Editing a minibinder against bacterio-opsin linked product

The target is bacterio-opsin linked product from Halalkalicoccus.

Target sequence: MDARPERVFEYMGSPENHLNVMPSLQRIENVEAVPSGGHRGKFRFKMVGIPIDGRFEDVEFVPHERRVYEMSGEIEGSMHYTFEPENGGTRFTCVMDVAFPSKVLDTVLRPVVRKYNEREVETMLANLKTIMEAERKTPQAA

Starting binder: MKYFLYPGKKPDDDGLSKAVLIETDEDGKVIGFAVAKVFKSEDEPQEVKVQLVRLDEDDDIEEKEVTVKINAKPVTKKDGETFIEVEVEEDDQ

Folding the sequences together gives this model.
Amino acid sequence: MDARPERVFEYMGSPENHLNVMPSLQRIENVEAVPSGGHRGKFRFKMVGIPIDGRFEDVEFVPHERRVYEMSGEIEGSMHYTFEPENGGTRFTCVMDVAFPSKVLDTVLRPVVRKYNEREVETMLANLKTIMEAERKTPQAA
Amino acid sequence: MKYFLYPGKKPDDDGLSKAVLIETDEDGKVIGFAVAKVFKSEDEPQEVKVQLVRLDEDDDIEEKEVTVKINAKPVTKKDGETFIEVEVEEDDQ
């Protein structure tokens, strides 16, 4: 995307900014700093029309390069962000590894849930690209 | 299509559990899922509307609202887990 790695990392380093890029994310609260350099908090995420409550915690927070946060609660897993310079912009990579807490459900549903999660990530990436590129050019354009 | 409900954990304070609906084709291949809020009731039928997510023939995700009809009788165990076979009707528009 056509924005500097420092800016993309800063934007996606804020838990609350995820509300602007993840349409299924309804709420972020109780945000606190953690020793990794990032944050922890609570979230509410709308999964297939049903609110799912959980907690997140940054476990790796490397400014301008990498962010990893873990999730627990009604879903479990992790999100891995990497930020690499690319042609004056950023190659932002997001890997989502999220499943139901039941191993039976995780095994049975894995192909469908994986595909569903990939669509959620693609939507997030498209929204982020739009926001970052609009900031660079002229943020006040209608 | 066949539909199975994987029961949720303990009910919340409102008596609702989050159960998972599983959609299979006639060969038993899992092609869809939904999350449903259901009352823990063993003696009374329920109908709930859920958002069903399924893979189409091109492995693309599609979503639609469907009505799940839950019978009063639990049906079958598999691998030590209890699944309830249910009927699903797509909403007519």
């Amino acid at each position: 995307m056509d924005a500097r790695p420092e800016r993309v990392f800063e934007y996606m380093g804020s838990p609350e900014n995820h509300l602007n890029v993840m349409p299924s994310l309804q709420r972020i609260e109780n945000v606190e700093a953690v020793p990794s350099g990032g944050h922890r908090g609570k979230f509410r995420f709308k999964m297939v029309g049903i609110p799912i409550d959980g907690r997140f915690e940054d476990v790796e927070f490397v400014p301008h390069e990498r962010r990893v946060y873990e999730m627990s609660g009604e879903i479990e897993g992790s999100m891995h962000y990497t930020f690499e310079p690319e042609n004056g912009g950023t190659r932002f990579t997001c890997v989502m590894d999220v499943a139901f807490p039941s191993k039976v459900l995780d095994t049975v549903l894995r192909p469908v849930v994986r595909k569903y999660n990939e669509r959620e990530v693609e939507t997030m990436l498209a929204n982020l690209k739009t926001i970052m590129e609009a900031e660079r050019k002229t943020p006040q354009a209608a | 299509m066949k539909y199975f409900l994987y029961p949720g954990k303990k009910p919340d304070d409102d008596g609702l559990s989050k159960a998972v609906l599983i959609e299979t084709d006639e060969d038993g291949k899992v092609i869809g899922f939904a999350v449903a809020k259901v009352f823990k009731s063993e003696d009374e039928p329920q109908e709930v509307k859920v958002q069903l997510v399924r893979l189409d023939e091109d492995d693309d995700i599609e979503e639609k609202e469907v009505t799940v009809k839950i019978n009063a009788k639990p049906v079958t165990k598999k691998d030590g887990e209890t699944f309830i076979e249910v009927e699903v009707e797509e909403d007519d528009q």

Every structure and effect on binding described here is a computed prediction, not a measurement.

1. Suppose I61L enters the binder: what happens to binding? It is predicted to improve greatly, and this design becomes the parent, on which the next step builds. On binder strand 5, both isoleucine and leucine lie against the target's helical Lys115, Tyr116 and Arg119. With the partners unchanged, the gain may come from shape, since leucine branches farther from the backbone.

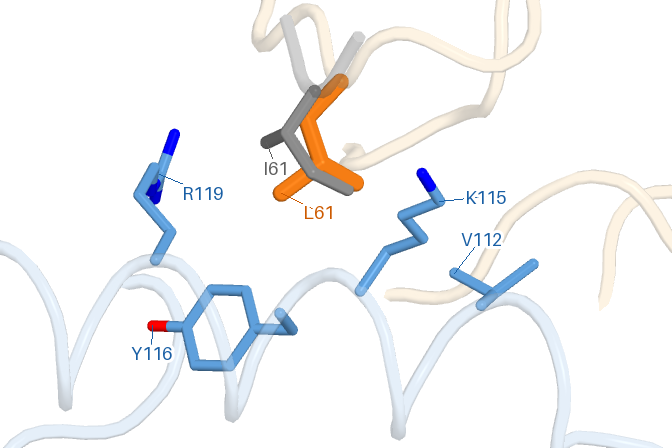
I61L beside target Lys115, Tyr116 and Arg119, with the old side chain gray, the new one orange and target residues blue. These views use one predicted model apiece and draw its polar contacts as dashes; the discussion ignores those that don't recur across predictions.

2. What do Y6A, I22L, F33A and F83M do to affinity? They lower predicted affinity sharply and are dropped. The variant cannot be placed reliably, so its contacts are unknown. The alanines remove the rings of binder Tyr6, which meets target Leu105, and binder Phe33, which spans a hydrophobic target patch including Val48, Phe100 and Leu109.

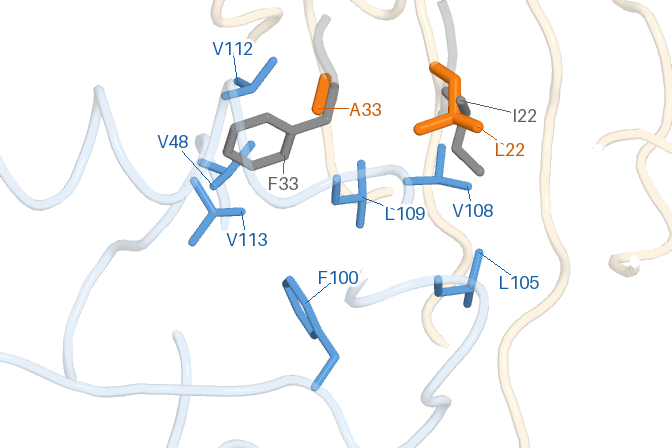
F33A and I22L near target Val48, Phe100, Leu105 and Leu109.

3. Would F33L bind any differently from the parent? Yes, far more weakly in the prediction, so the parent stays. On binder strand 3, leucine keeps target Leu109 and Val112 but loses Val48, Phe100, Val113 and Tyr116. Being hydrophobic is apparently not enough: this patch seems to need the ring's breadth.

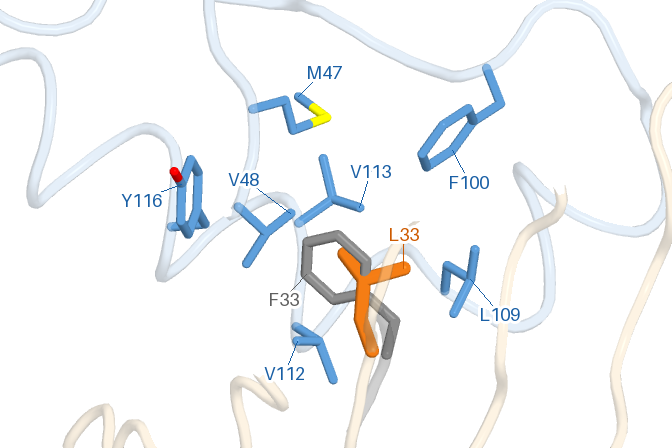
F33L among target Val48, Phe100, Leu109, Val112 and Tyr116.

4. Do F4Y, Y6L, L61I and V75P weaken or strengthen binding? They weaken modelled binding greatly and are discarded. No dependable complex emerges. The set undoes step 1 and removes the binder Tyr6 side chain, a hydrogen-bonding partner of target Ser102, while proline may disturb binder strand 6. These effects cannot be separated.

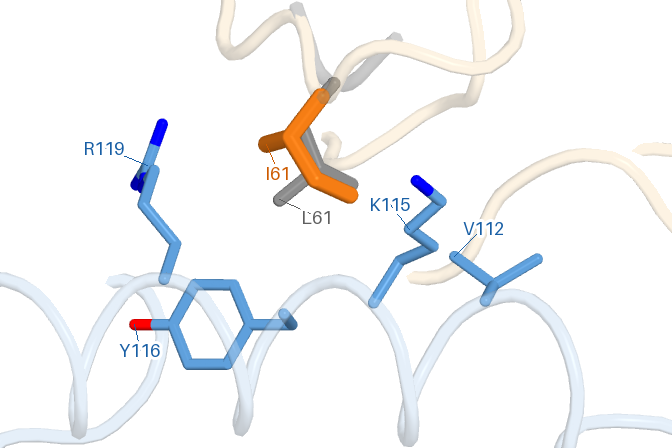
L61I next to target Lys115, Tyr116 and Arg119.

5. If the parent acquires V30A, V35L and E81T, which way does binding move? Upward, as computed, and all three carry forward. On binder strand 3, the longer Leu35 keeps target Val48, Ile50 and Phe100 and adds Met47. The binder's loop residue Ala30 still meets target Val108, while position 81 lets go of target Val104. Fuller hydrophobic packing may explain the gain, though no edit is isolated.

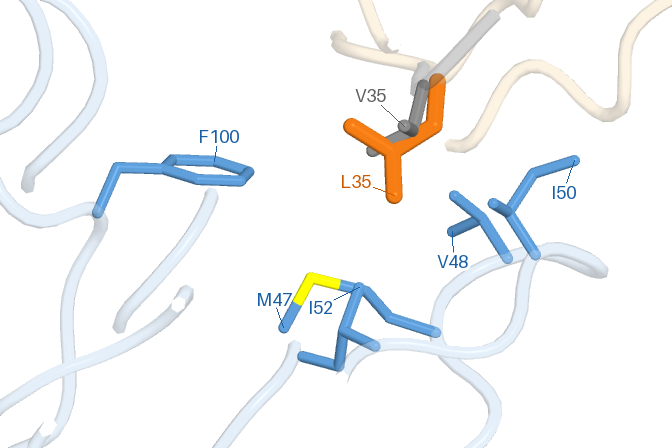
V35L with target Met47, Val48, Ile50 and Phe100.

6. What is the binding outcome of A30P, F33G, A34I and L35Q? Severely impaired binding is predicted, and the parent stands. The new contacts are uncertain, but glycine removes the binder's Phe33 ring, and glutamine puts a polar group where leucine meets target Met47 and Ile50. Both plausibly undermine the hydrophobic centre.

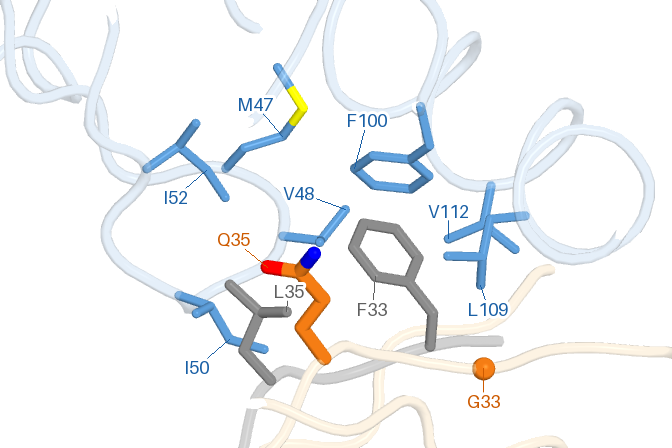
F33G and L35Q near target Met47, Val48, Ile50 and Phe100.

7. Suppose D13E is introduced: what happens to binding? Little change is expected, and the edit is not kept. Neither acidic side chain makes a lasting target contact from this binder loop, so the extra length probably has nothing to act on.

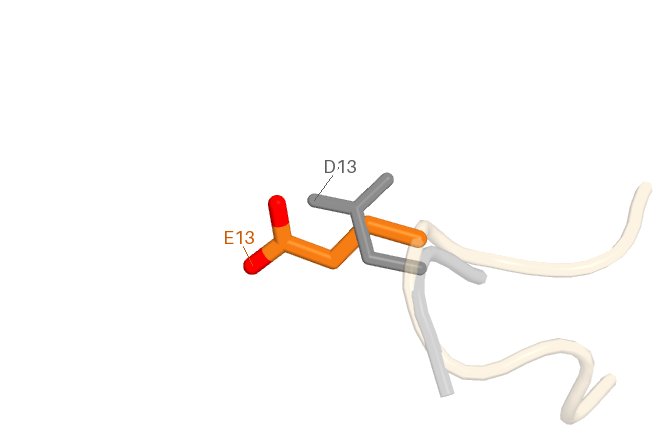
D13E, with no target residue close enough to draw.

8. What do Y6F, L55V and L61E do to affinity? They lower computed affinity steeply and are rejected. Without a hydroxyl, binder Phe6 loses the hydrogen bond to target Ser102, and the shorter binder Val55 loses target Val112. Binder Glu61 retains only target Arg119, giving up Lys115 and Tyr116. A complementary charge seems a poor substitute for nonpolar packing along this helix.

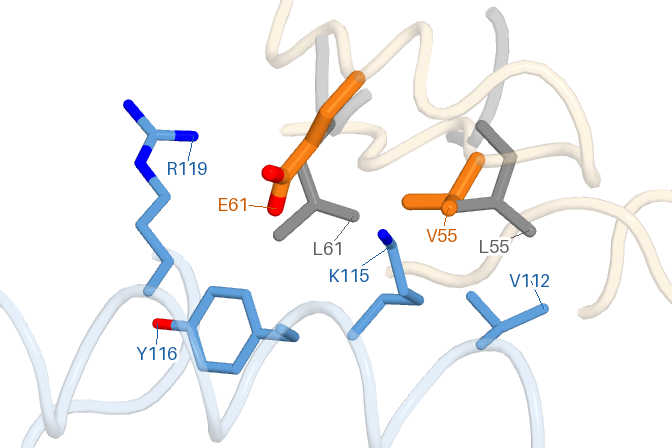
L61E and L55V beside target Val112, Lys115, Tyr116 and Arg119.

9. Would K18L, F33Y, L35M and D59E change how the parent binds? Yes, modelled binding is weaker, so none is kept. On binder strand 2, replacing Lys18 removes a salt bridge to target Glu74 and a hydrogen bond to the target's Pro51 backbone, although binder Lys37 takes up both. Binder Tyr33 loses target Met47 and Tyr116, and binder Met35 loses target Ile50 and Phe100. A new backbone hydrogen bond from binder Glu59 to target Lys115 apparently cannot compensate.

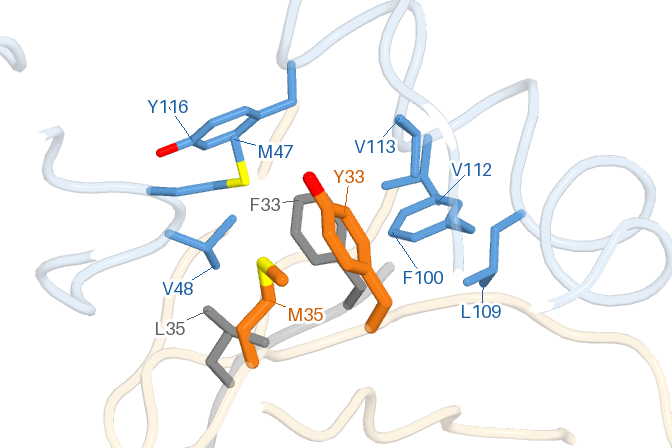
F33Y and L35M among target Met47, Val48, Phe100 and Tyr116.

10. Do V53I, L61I and E63R weaken or strengthen binding? They are predicted to weaken it, and the parent remains. Binder Ile53 keeps valine's partners, but binder Ile61 loses target Tyr116. Reversing the charge at binder position 63 also ends the salt bridge to target Arg119. Either loss could contribute.

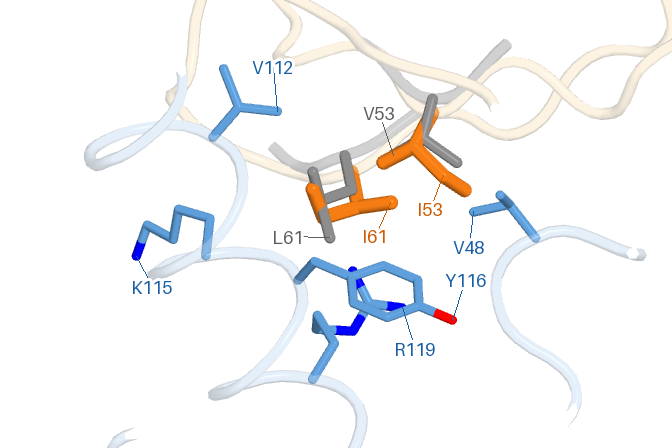
L61I and V53I near target Val48, Tyr116 and Arg119.

11. If the parent acquires I22V, I31V, V50A and E63D, which way does binding move? Upward, in the prediction, making this the new parent. Binder Val22 keeps target Leu109 but loses Val108, and binder Asp63 preserves the bridge to target Arg119. Binder positions 31 and 50 have little or no contact either way. Elsewhere, binder Gln51 gains a hydrogen bond to the target's Gly49 backbone, while binder Tyr6 loses its bond to target Ser102. These mixed changes do not clearly explain the gain.

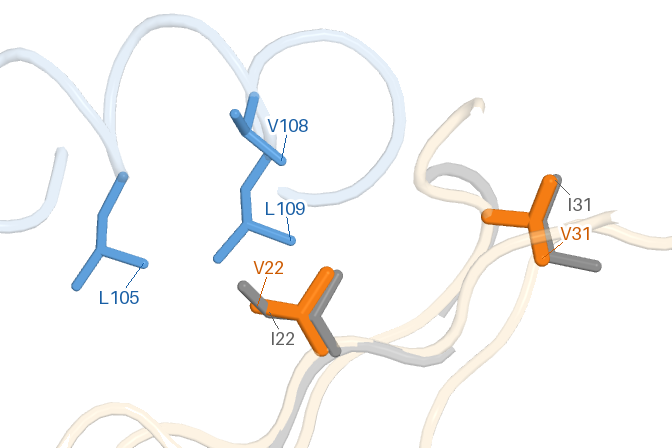
I22V and I31V with target Leu105, Val108 and Leu109.

12. What is the binding outcome of A30G, Q51F, R54L and D59Q? Computed binding is badly impaired, and the set is dropped. On binder strand 4, Phe51 still meets target Val48 but cannot supply glutamine's hydrogen bond to target Gly49. Binder Gly30 only grazes target Val108 and may loosen its own loop. Binder positions 54 and 59 remain peripheral.

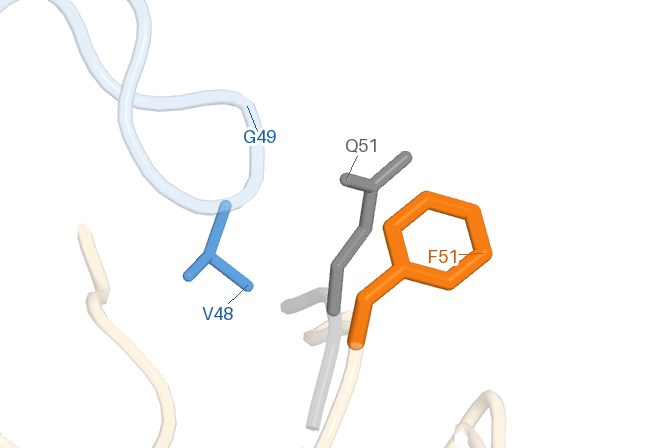
Q51F beside target Val48 and Gly49.

13. Suppose K18Y is introduced: what happens to binding? It is expected to weaken greatly, so lysine stays. Tyrosine keeps the contacts with target Ile50 and Glu74 and the hydrogen bond to target Pro51, and even adds target Ile52. What disappears is the salt bridge to Glu74, suggesting that positive charge matters more here than extra packing.

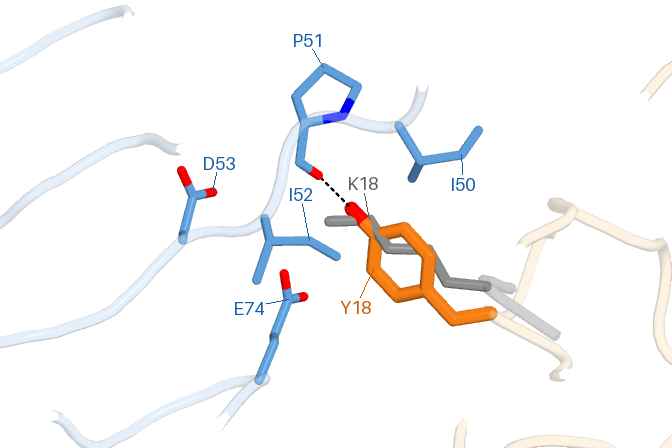
K18Y near target Ile50, Pro51, Ile52 and Glu74.

14. What do K18I, F33A, Q51L and D59E do to affinity? They cut predicted affinity heavily and are discarded. Binder Ile18 and Leu51 still touch the target but forfeit the polar links to its Glu74, Pro51 and Gly49. Binder Ala33 merely brushes target Val108 and Val112. The losses echo steps 3 and 13, though their shares are unknown.

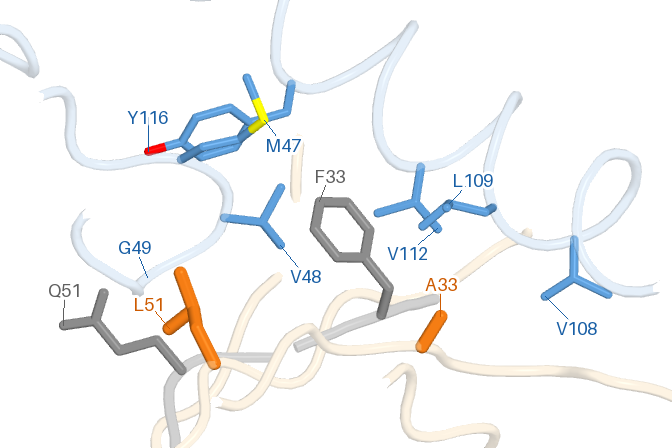
F33A and Q51L among target Val48, Gly49, Val108 and Val112.

15. Would A30V, F33Y and L35E change how the parent binds? Yes, modelled binding is far weaker, and the parent is retained. No trustworthy arrangement shows the new contacts. Burying a hydroxyl and a charge where binder Phe33 and Leu35 meet target Met47, Val48 and Phe100 is probably costly.

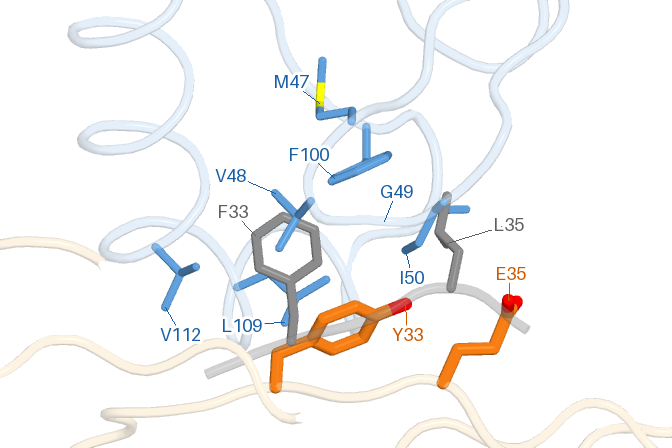
F33Y and L35E beside target Met47, Val48, Ile50 and Phe100.

16. Does L61V weaken or strengthen binding? It weakens predicted binding, so leucine stays. Valine keeps target Lys115 and Arg119 but loses Tyr116, and binder Gln51 loses its bond to target Gly49. Like isoleucine, valine branches close to the backbone, which seems to suit this site less well.

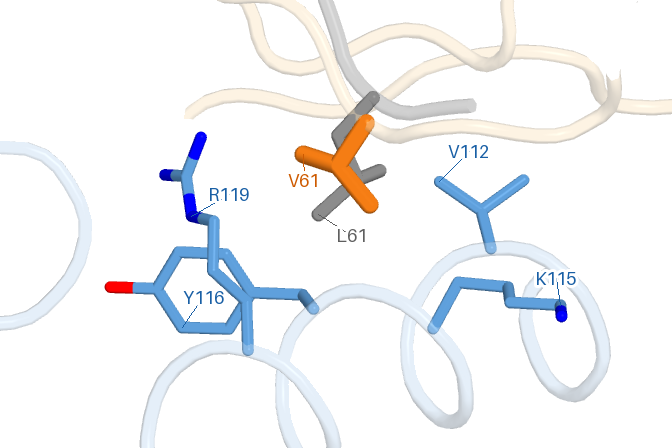
L61V next to target Lys115, Tyr116 and Arg119.

The best design comes from step 11 and is predicted to bind far better than the start, with a confidently modelled interface. It carries I22V, V30A, I31V, V35L, V50A, I61L, E63D and E81T.

Final binder: MKYFLYPGKKPDDDGLSKAVLVETDEDGKAVGFALAKVFKSEDEPQEVKAQLVRLDEDDDLEDKEVTVKINAKPVTKKDGTTFIEVEVEEDDQ

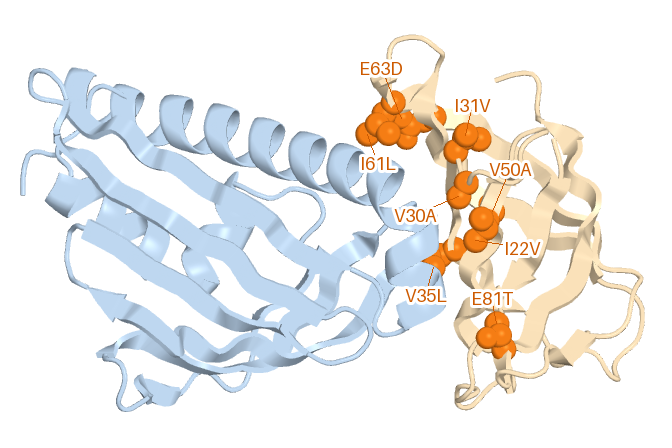
The final complex, with the target pale blue, the binder pale orange and side chains that differ from the start as orange spheres.

What does this target want from a binder? The predictions favor a hydrophobic sheet face covering the target's Met47, Val48, Ile50 and Phe100 and its helical surface from Leu105 to Tyr116. Single edits support phenylalanine at binder position 33 for its broad ring, leucine at 61 for its shape, and lysine at 18 for its charge opposite target Glu74. Grouped edits more tentatively favor leucines at binder positions 35 and 55, glutamine at 51 for the target's Gly49 backbone, and an acid at 63 facing target Arg119. The predictions disfavor shrinking binder position 33, putting polar groups at 33, 35 or 61, branching near the backbone at 61, and trading the polar links at 18 and 51 for hydrophobic bulk.